A protein surface that mixes oily side chains with amides and acids poses an awkward chemical problem. A binder gains by covering the nonpolar parts, but in doing so it strips water from the polar groups beside them, and those groups then need new partners. That is our problem with this target, a bacterial UPF0033 domain-containing protein.

Here is the target's sequence: MKEAKTDYTIDYFLNLEGEPCPFPAMKTVDAYDDMKDGEVIEIISDCPQSINNIPVDAKNRHHEILLVEQNGPTFRYVIRK

And here is our starting design, a helical minibinder of 65 residues: SKYDKAFEKGKEILKKEGREDLIDKGKELIDAQEAAAKKHGEELPEEQVEQFAENIFDILILQNN

In silico complex, binder last:
Amino acid sequence: MKEAKTDYTIDYFLNLEGEPCPFPAMKTVDAYDDMKDGEVIEIISDCPQSINNIPVDAKNRHHEILLVEQNGPTFRYVIRK
Amino acid sequence: SKYDKAFEKGKEILKKEGREDLIDKGKELIDAQEAAAKKHGEELPEEQVEQFAENIFDILILQNN
């Protein structure tokens, strides 16, 4: 387990491992709609398209990406709305 | 390979920002994307791999600032 410095609390957790590639990014956007500003979501995905799309979507929506980690083909993102 | 090219572009980003200390971590992220593509049997376009590298290396700098 990697040591991480955090000053945030995870408000939402979205495990998308095993989801077909087009759906994880869509589900992430749907989750943002349910969140209040400043809330934090943790997203786990192993779909290669979502690995690229999740940070792009967050950047375009002006959300703050707090952490990117990987464990083999699986990526973990922590994003503040 | 397209992943090698993408990594080289990311290294240039890190050098420009004075963050050569993050090169090894950036390599891990690129290798993980390649592993994910192989696991799913997908061949990603070179353009997507390059865009991933640009975005993820910028994020790497920010999260380690």
């Amino acid at each position: 387990m990697k040591e991480a410095k955090t000053d945030y609390t995870i408000d939402y957790f979205l495990n998308l491992e095993g989801e077909p590639c087009p759906f994880p990014a869509m589900k992430t956007v749907d989750a943002y709609d349910d969140m209040k500003d400043g809330e934090v979501i943790e997203i786990i995905s192993d779909c290669p398209q979502s690995i690229n799309n999740i940070p792009v979507d967050a950047k375009n929506r002006h959300h703050e990406i707090l952490l990117v980690e990987q464990n083999g083909p699986t990526f973990r993102y922590v994003i503040r709305k | 390979s397209k992943y090698d090219k993408a990594f080289e572009k990311g290294k240039e980003i890190l050098k420009k920002e004075g963050r050569e200390d993050l090169i090894d971590k950036g390599k891990e992220l690129i290798d993980a994307q390649e592993a994910a593509a192989k696991k799913h049997g997908e061949e990603l376009p070179e353009e997507q791999v390059e865009q991933f590298a640009e975005n993820i290396f910028d994020i790497l700098i920010l999260q380690n600032n």

Every structure and every change in binding that follows is computed, and none is a laboratory measurement. In each round, a script applies one or two mutations to the best design so far, which I'll call the incumbent. At the outset, the binder cannot be placed on the target with any confidence.

Round one changes Leu29 to Phe and Gln33 to Tyr, both in the binder's second helix. After these mutations, the predicted affinity for the target is lower. Aromatic rings offer more surface to bury, but neither version has a reliable pose, so we can't say what the rings meet or which mutation does the harm.

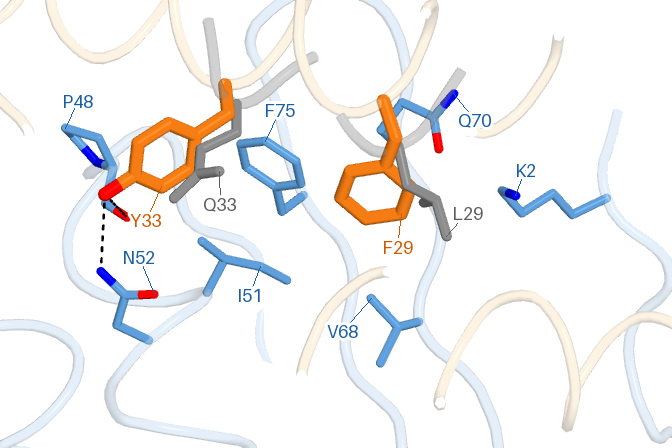
The binder's Leu29 to Phe and Gln33 to Tyr, with old side chains gray, new ones orange, and target residues including Pro48, Gln70 and Phe75 blue. Throughout, dashed lines are the polar contacts of just the one model drawn; the text counts only contacts that most of the models share.

Round two changes Ile56 to Trp, in the third helix. Should the binder carry this mutation, its affinity is expected to hold roughly steady. The much larger side chain leaves the placement uncertain, and we keep the starting design.

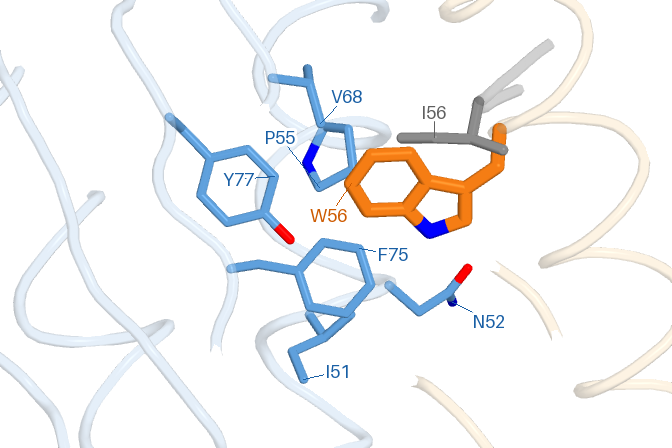
The binder's Ile56 to Trp, with target residues including Ile51, Val68 and Phe75.

Round three pairs Lys39 to Tyr, in the binder's second helix, with Phe52 to Thr, in the third. Predicted binding with this pair more or less holds. We do get contacts to look at: Tyr39 lies against the target's Asp46 and Pro73, and Thr52 against the target's Asn52. They bring no clear advantage, though, and we can't separate the two effects. Neither mutation is kept.

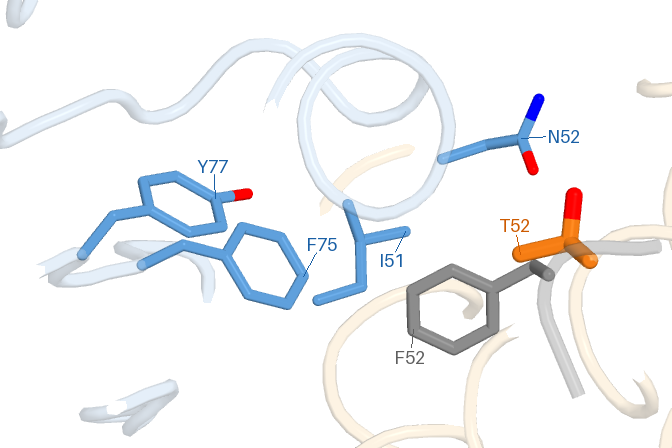
The binder's Phe52 to Thr, with the target's Ile51, Asn52, Phe75 and Tyr77.

In round four we move to the loop between those helices and change Glu42 to Leu. After this mutation, the computed affinity is lower. A carboxylate has become a hydrocarbon, so perhaps a polar interaction is lost, but there is no dependable pose to check that against.

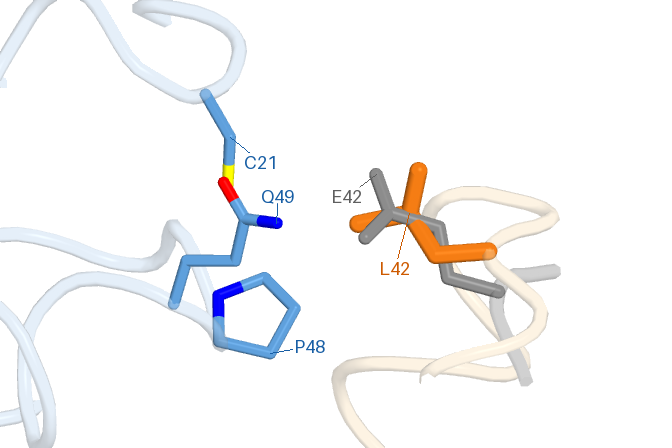
The binder's Glu42 to Leu, with the target's Cys21, Pro48 and Gln49.

Round five combines Ala32 to Leu, in the second helix, with Asn55 to Glu, in the third. Should the binder carry both, its affinity is predicted to fall. One adds bulk and the other adds charge, and with the docking unresolved, either could be responsible.

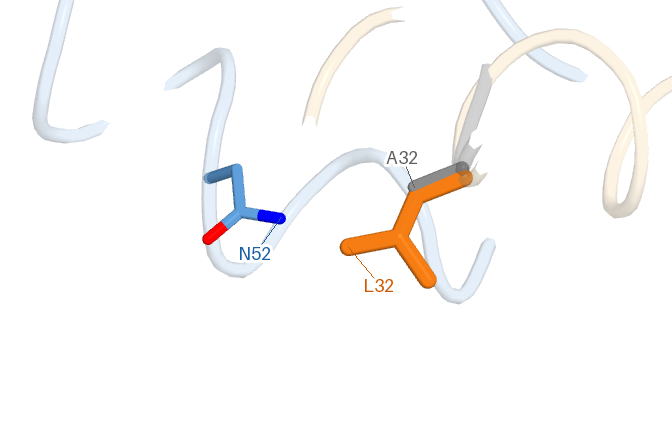
The binder's Ala32 to Leu, with the target's Asn52 and the old binder laid onto the new pose.

Round six changes Gln63 to Leu, near the end of the binder's third helix. Modelled binding with leucine here is about unchanged. Trading an amide for a nonpolar group does nothing evident to settle the pose, so the incumbent stays.

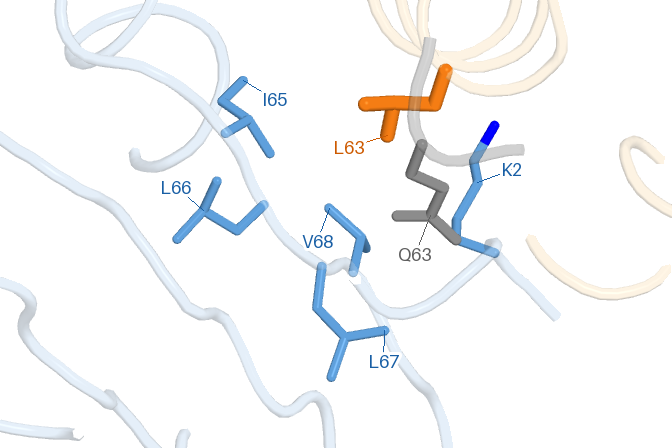
The binder's Gln63 to Leu, with target residues including Lys2, Leu67 and Val68.

Round seven returns to the binder's second helix with Lys39 to Phe. After this mutation, the predicted affinity drops, and no trustworthy pose emerges. Phenylalanine is tyrosine without the hydroxyl, but be careful comparing this with round three, where position 52 also changes.

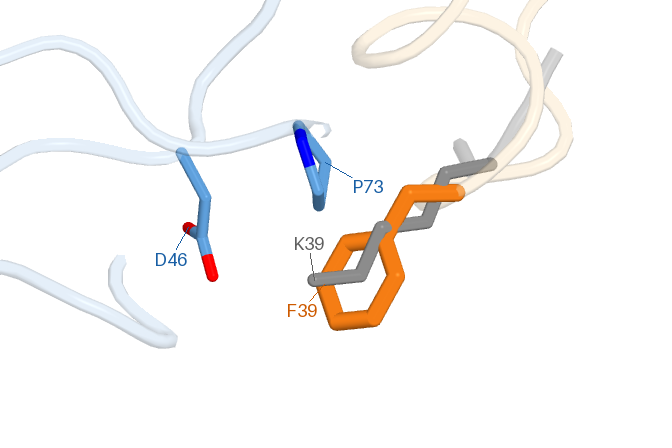
The binder's Lys39 to Phe, with the target's Asp46 and Pro73.

Round eight tries Lys39 to Ala. Should the binder carry alanine here, its affinity is expected to fall. Again we have no contacts to read. Still, a ring and a methyl group each fare worse than lysine as single mutations, which suggests that its charge or polar tip is useful.

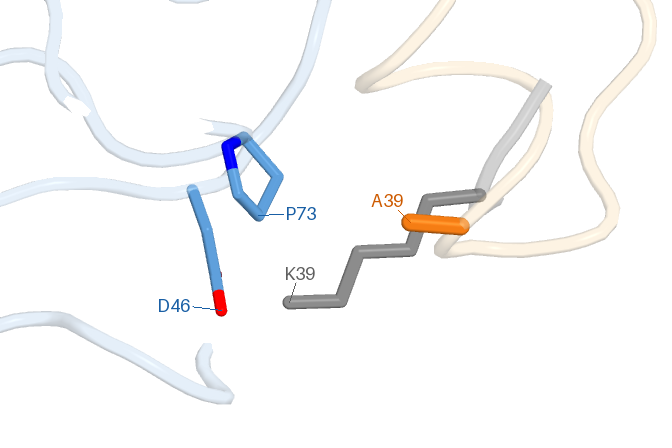
The binder's Lys39 to Ala, with the target's Asp46 and Pro73.

Round nine changes Ala36 to Leu, about a turn back along the same helix. Predicted binding with this mutation worsens. There may be little room for a larger side chain, although the structures are too uncertain to show a clash.

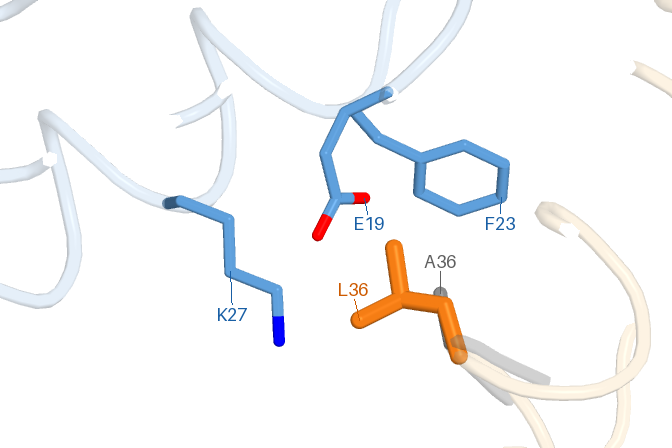
The binder's Ala36 to Leu, with the target's Glu19, Phe23 and Lys27 and the old binder laid onto the new pose.

Round ten takes Glu28 to Thr, in the binder's second helix, and Glu42 to Ile, in the loop. After these mutations, the computed affinity is lower, and the placement remains unclear. Both designs with a hydrocarbon at position 42 have now lost ground, though here the threonine could share the blame.

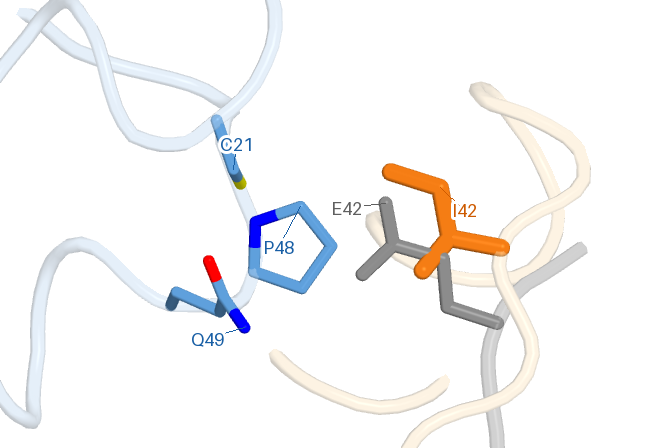
The binder's Glu42 to Ile, with the target's Cys21, Pro48 and Gln49.

Round eleven changes Asn55 to Trp, in the third helix. Should the binder carry this mutation, its affinity is predicted to decline. A compact amide that both donates and accepts hydrogen bonds gives way to a bulky indole. That may be the cost, but we have no reliable contacts to confirm it.

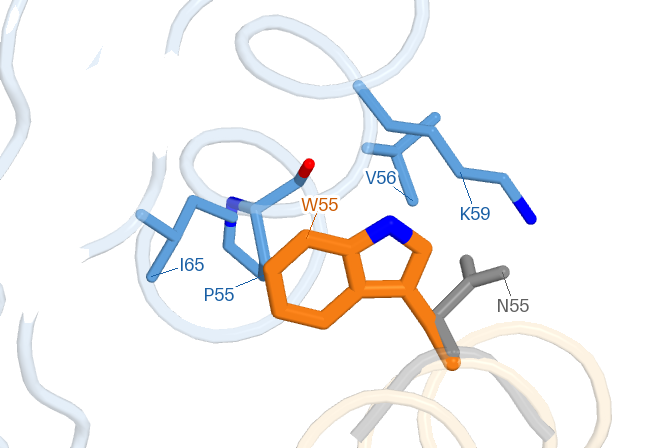
The binder's Asn55 to Trp, with the target's Pro55, Val56, Lys59 and Ile65.

Round twelve changes His40 to Arg, late in the binder's second helix. Modelled binding with arginine worsens. The new side chain is longer and reliably positive, but the pose is still in doubt, so the loss goes unexplained.

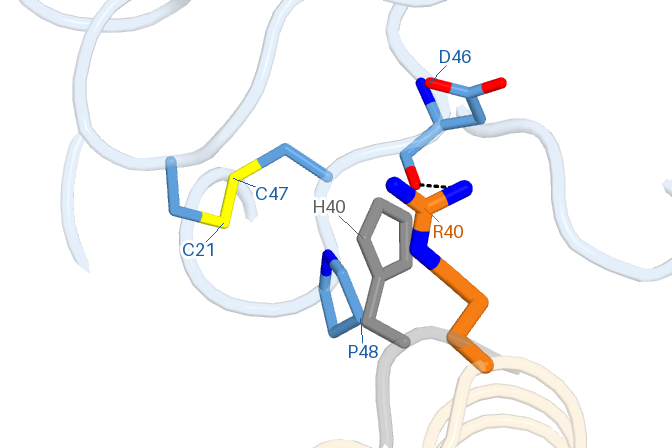
The binder's His40 to Arg, with the target's Cys21, Asp46, Cys47 and Pro48.

Round thirteen tries His40 to Met. After this mutation, the predicted affinity is lower, again without a settled pose. Neither a flexible cation nor a flexible nonpolar chain stands in for histidine, so I'd infer that the shape or hydrogen bonding of its ring matters.

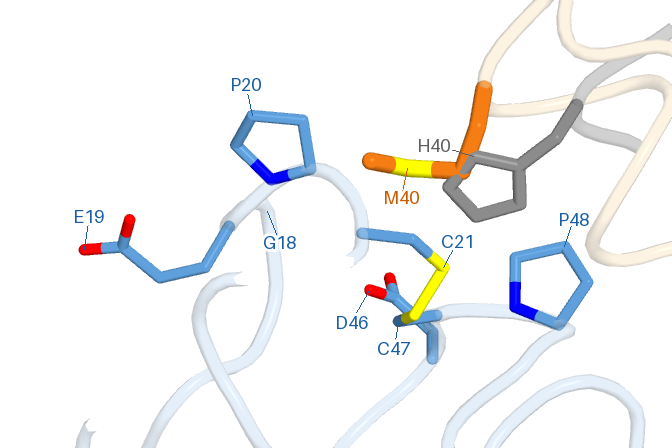
The binder's His40 to Met, with target residues including Gly18, Pro20 and Asp46.

Round fourteen changes Phe52 to Ile, in the third helix. Should the binder carry this mutation, its affinity is expected to rise. The binder now takes a defined position, with its Ile52 resting against the target's Pro48 and Ile51. A compact, branched hydrocarbon plausibly fits this nonpolar patch better than a broad ring does. Threonine, in round three, is also branched, but it is smaller, more polar and accompanied by another mutation. The Ile52 design becomes the incumbent.

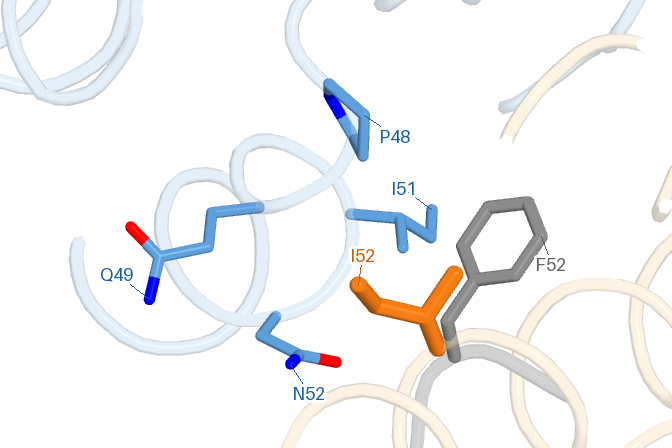
The binder's Phe52 to Ile, with the target's Pro48, Gln49, Ile51 and Asn52 and the old binder laid onto the new pose.

Round fifteen changes Leu29 to Asn, in the binder's second helix. Predicted binding with asparagine improves greatly. The leucine sits against the target's Gln70; the asparagine keeps that contact and adds a hydrogen bond to Gln70 through its own backbone. Elsewhere, the binder's Ala32 comes away from the target's Pro73, and the binder's Ile56 from the target's Gln70.

Notice that leucine has the same backbone atoms available. So the likely explanation is indirect: a smaller, polar side chain is a better neighbour for glutamine and lets the helix settle where that bond can form. We carry Asn29 forward with Ile52.

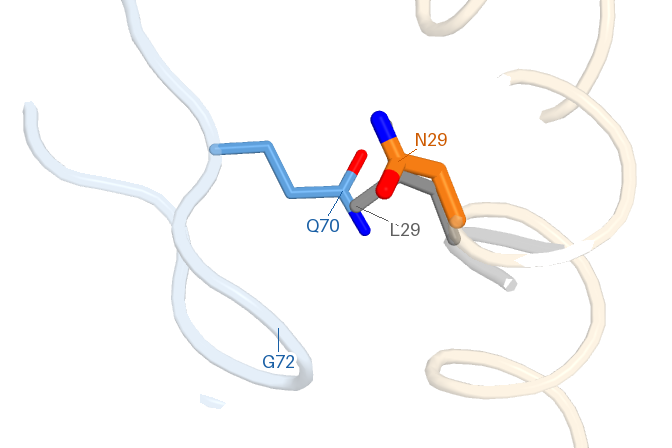
The binder's Leu29 to Asn, with the target's Gln70 and Gly72.

Round sixteen changes Leu44 to Val, in the binder's loop. After this mutation, the computed affinity is lower. Leucine only grazes the target's Pro48 and Gln49, whereas valine makes firmer contact with Gln49, and the contacts lost in the previous round return. But the binder's Gln33 leaves the target's Pro48, and the binder's Gln48 loses its hydrogen bond to the target's Gln49. A local gain seems to be paid for by a shift across the interface, and Leu44 stays.

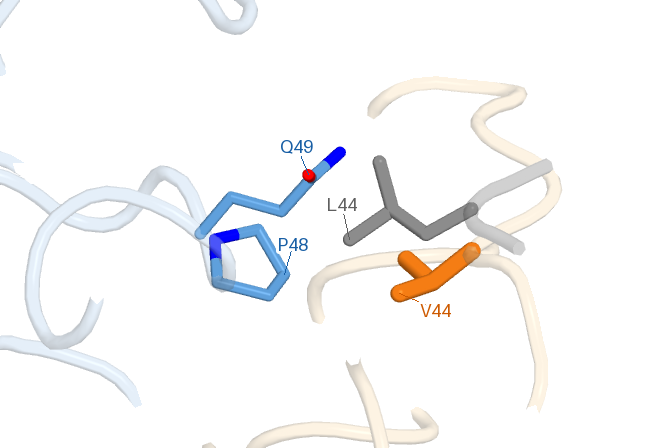
The binder's Leu44 to Val, with the target's Pro48 and Gln49.

Round seventeen changes Ile52 to Arg, in the third helix. Should the binder carry arginine here, its affinity is predicted to fall sharply. In the incumbent, Ile52 covers the target's Pro48 and Ile51, while its backbone hydrogen-bonds to the target's Asn52. With arginine, the binder no longer has a credible placement. Presumably a long, charged side chain is too costly to bury on that nonpolar patch. We keep isoleucine.

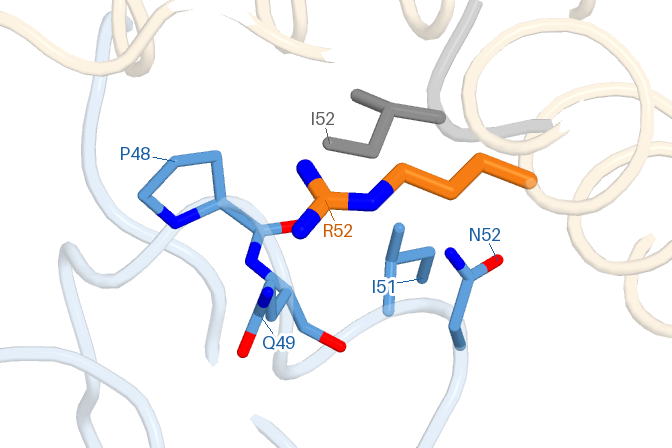
The binder's Ile52 to Arg, with the target's Pro48, Gln49, Ile51 and Asn52.

Round eighteen tries Gln33 to Tyr on its own, in the binder's second helix. Modelled binding with tyrosine worsens severely. Glutamine lies against the target's Pro48 and Phe75 and hydrogen-bonds to the backbone of the target's Pro73. With tyrosine, the defined pose is lost. A ring beside proline and phenylalanine may sound attractive, but it probably can't fit the same space and reproduce the amide's bond. Gln33 stays.

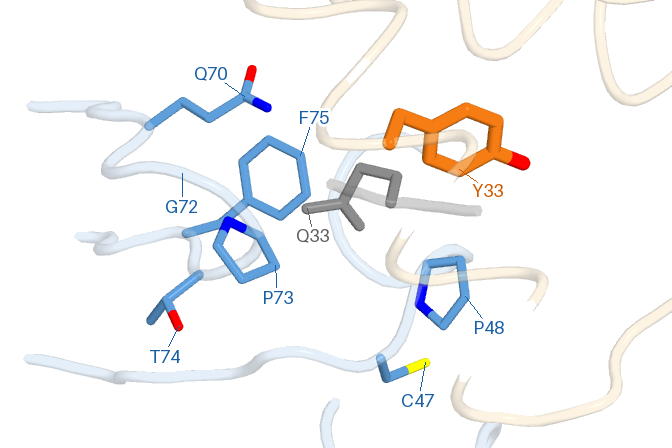
The binder's Gln33 to Tyr, with target residues including Pro48, Pro73 and Phe75.

Round nineteen changes Gln48 to Glu and Gln63 to Asn, at opposite ends of the binder's third helix. After these mutations, the predicted affinity is higher. Glu48 preserves what glutamine does there, hydrogen-bonding to the target's Gln49 and, through its own backbone, to the target's Asn52. At position 63, contact with the target's Glu69 gives way to a hydrogen bond to the backbone of the target's Val68. The shorter amide may be better placed to meet that strand, but the new charge at position 48 could matter too, so the credit belongs to the pair. Both are kept.

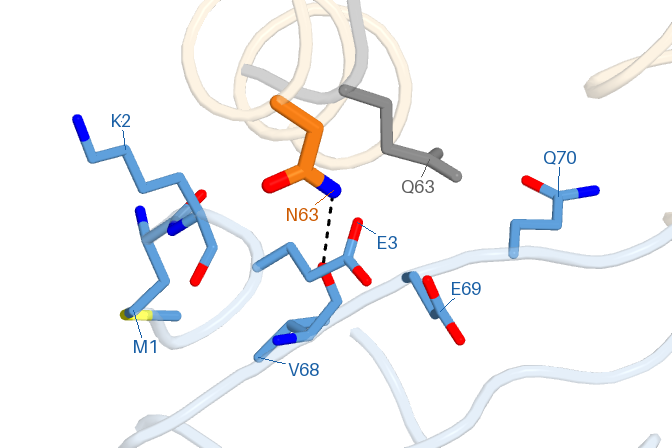
The binder's Gln63 to Asn, with target residues including Met1, Val68 and Glu69.

That gives us the best design of the run: SKYDKAFEKGKEILKKEGREDLIDKGKENIDAQEAAAKKHGEELPEEEVEQIAENIFDILILNNN

It carries Leu29 to Asn, Gln48 to Glu, Phe52 to Ile and Gln63 to Asn. It is predicted to bind far better than the starting design, and its interface is modelled with confidence.

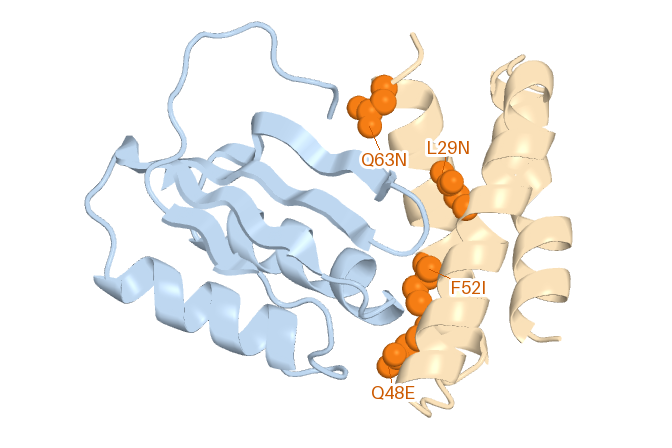
The whole final complex, with the target pale blue, the binder pale orange, and side chains that differ from the start as orange spheres.

So what does this target want from a binder? The predictions favor a nonpolar centre built from side chains of modest size. The binder's Ile52 covers the target's Pro48 and Ile51, and its small Ala36 also meets that proline. Its Ile56 and Ile59 lie against the target's Phe75, with Ile59 reaching the target's Val68 and Glu69 as well.

Around that centre, they favor polar groups with the reach to meet the target's amides and backbone. On the binder's second helix, that means Asn29 beside the target's Gln70, and Gln33 bonding to the backbone of the target's Pro73. On the third, it means Glu48 facing the target's Gln49, Asn55 bonding to the target's Asn52 and Ile51 backbone, and Asn63 at the target's Val68, remembering that Glu48 and Asn63 are only tested together.

The final model also suggests why several early mutations lose ground. The binder's Lys39 forms a salt bridge with the target's Asp46, its His40 hydrogen-bonds to that same aspartate, and its Glu42 bonds to the backbone of the target's Cys21. The predictions favor leaving those residues in place. They argue against arginine at binder position 52, large rings at 33 and 55, extra bulk at 36, and shortening Leu44 to valine. What they reward is a snug hydrocarbon fit on the nonpolar patch, with a partner for the polar groups around it.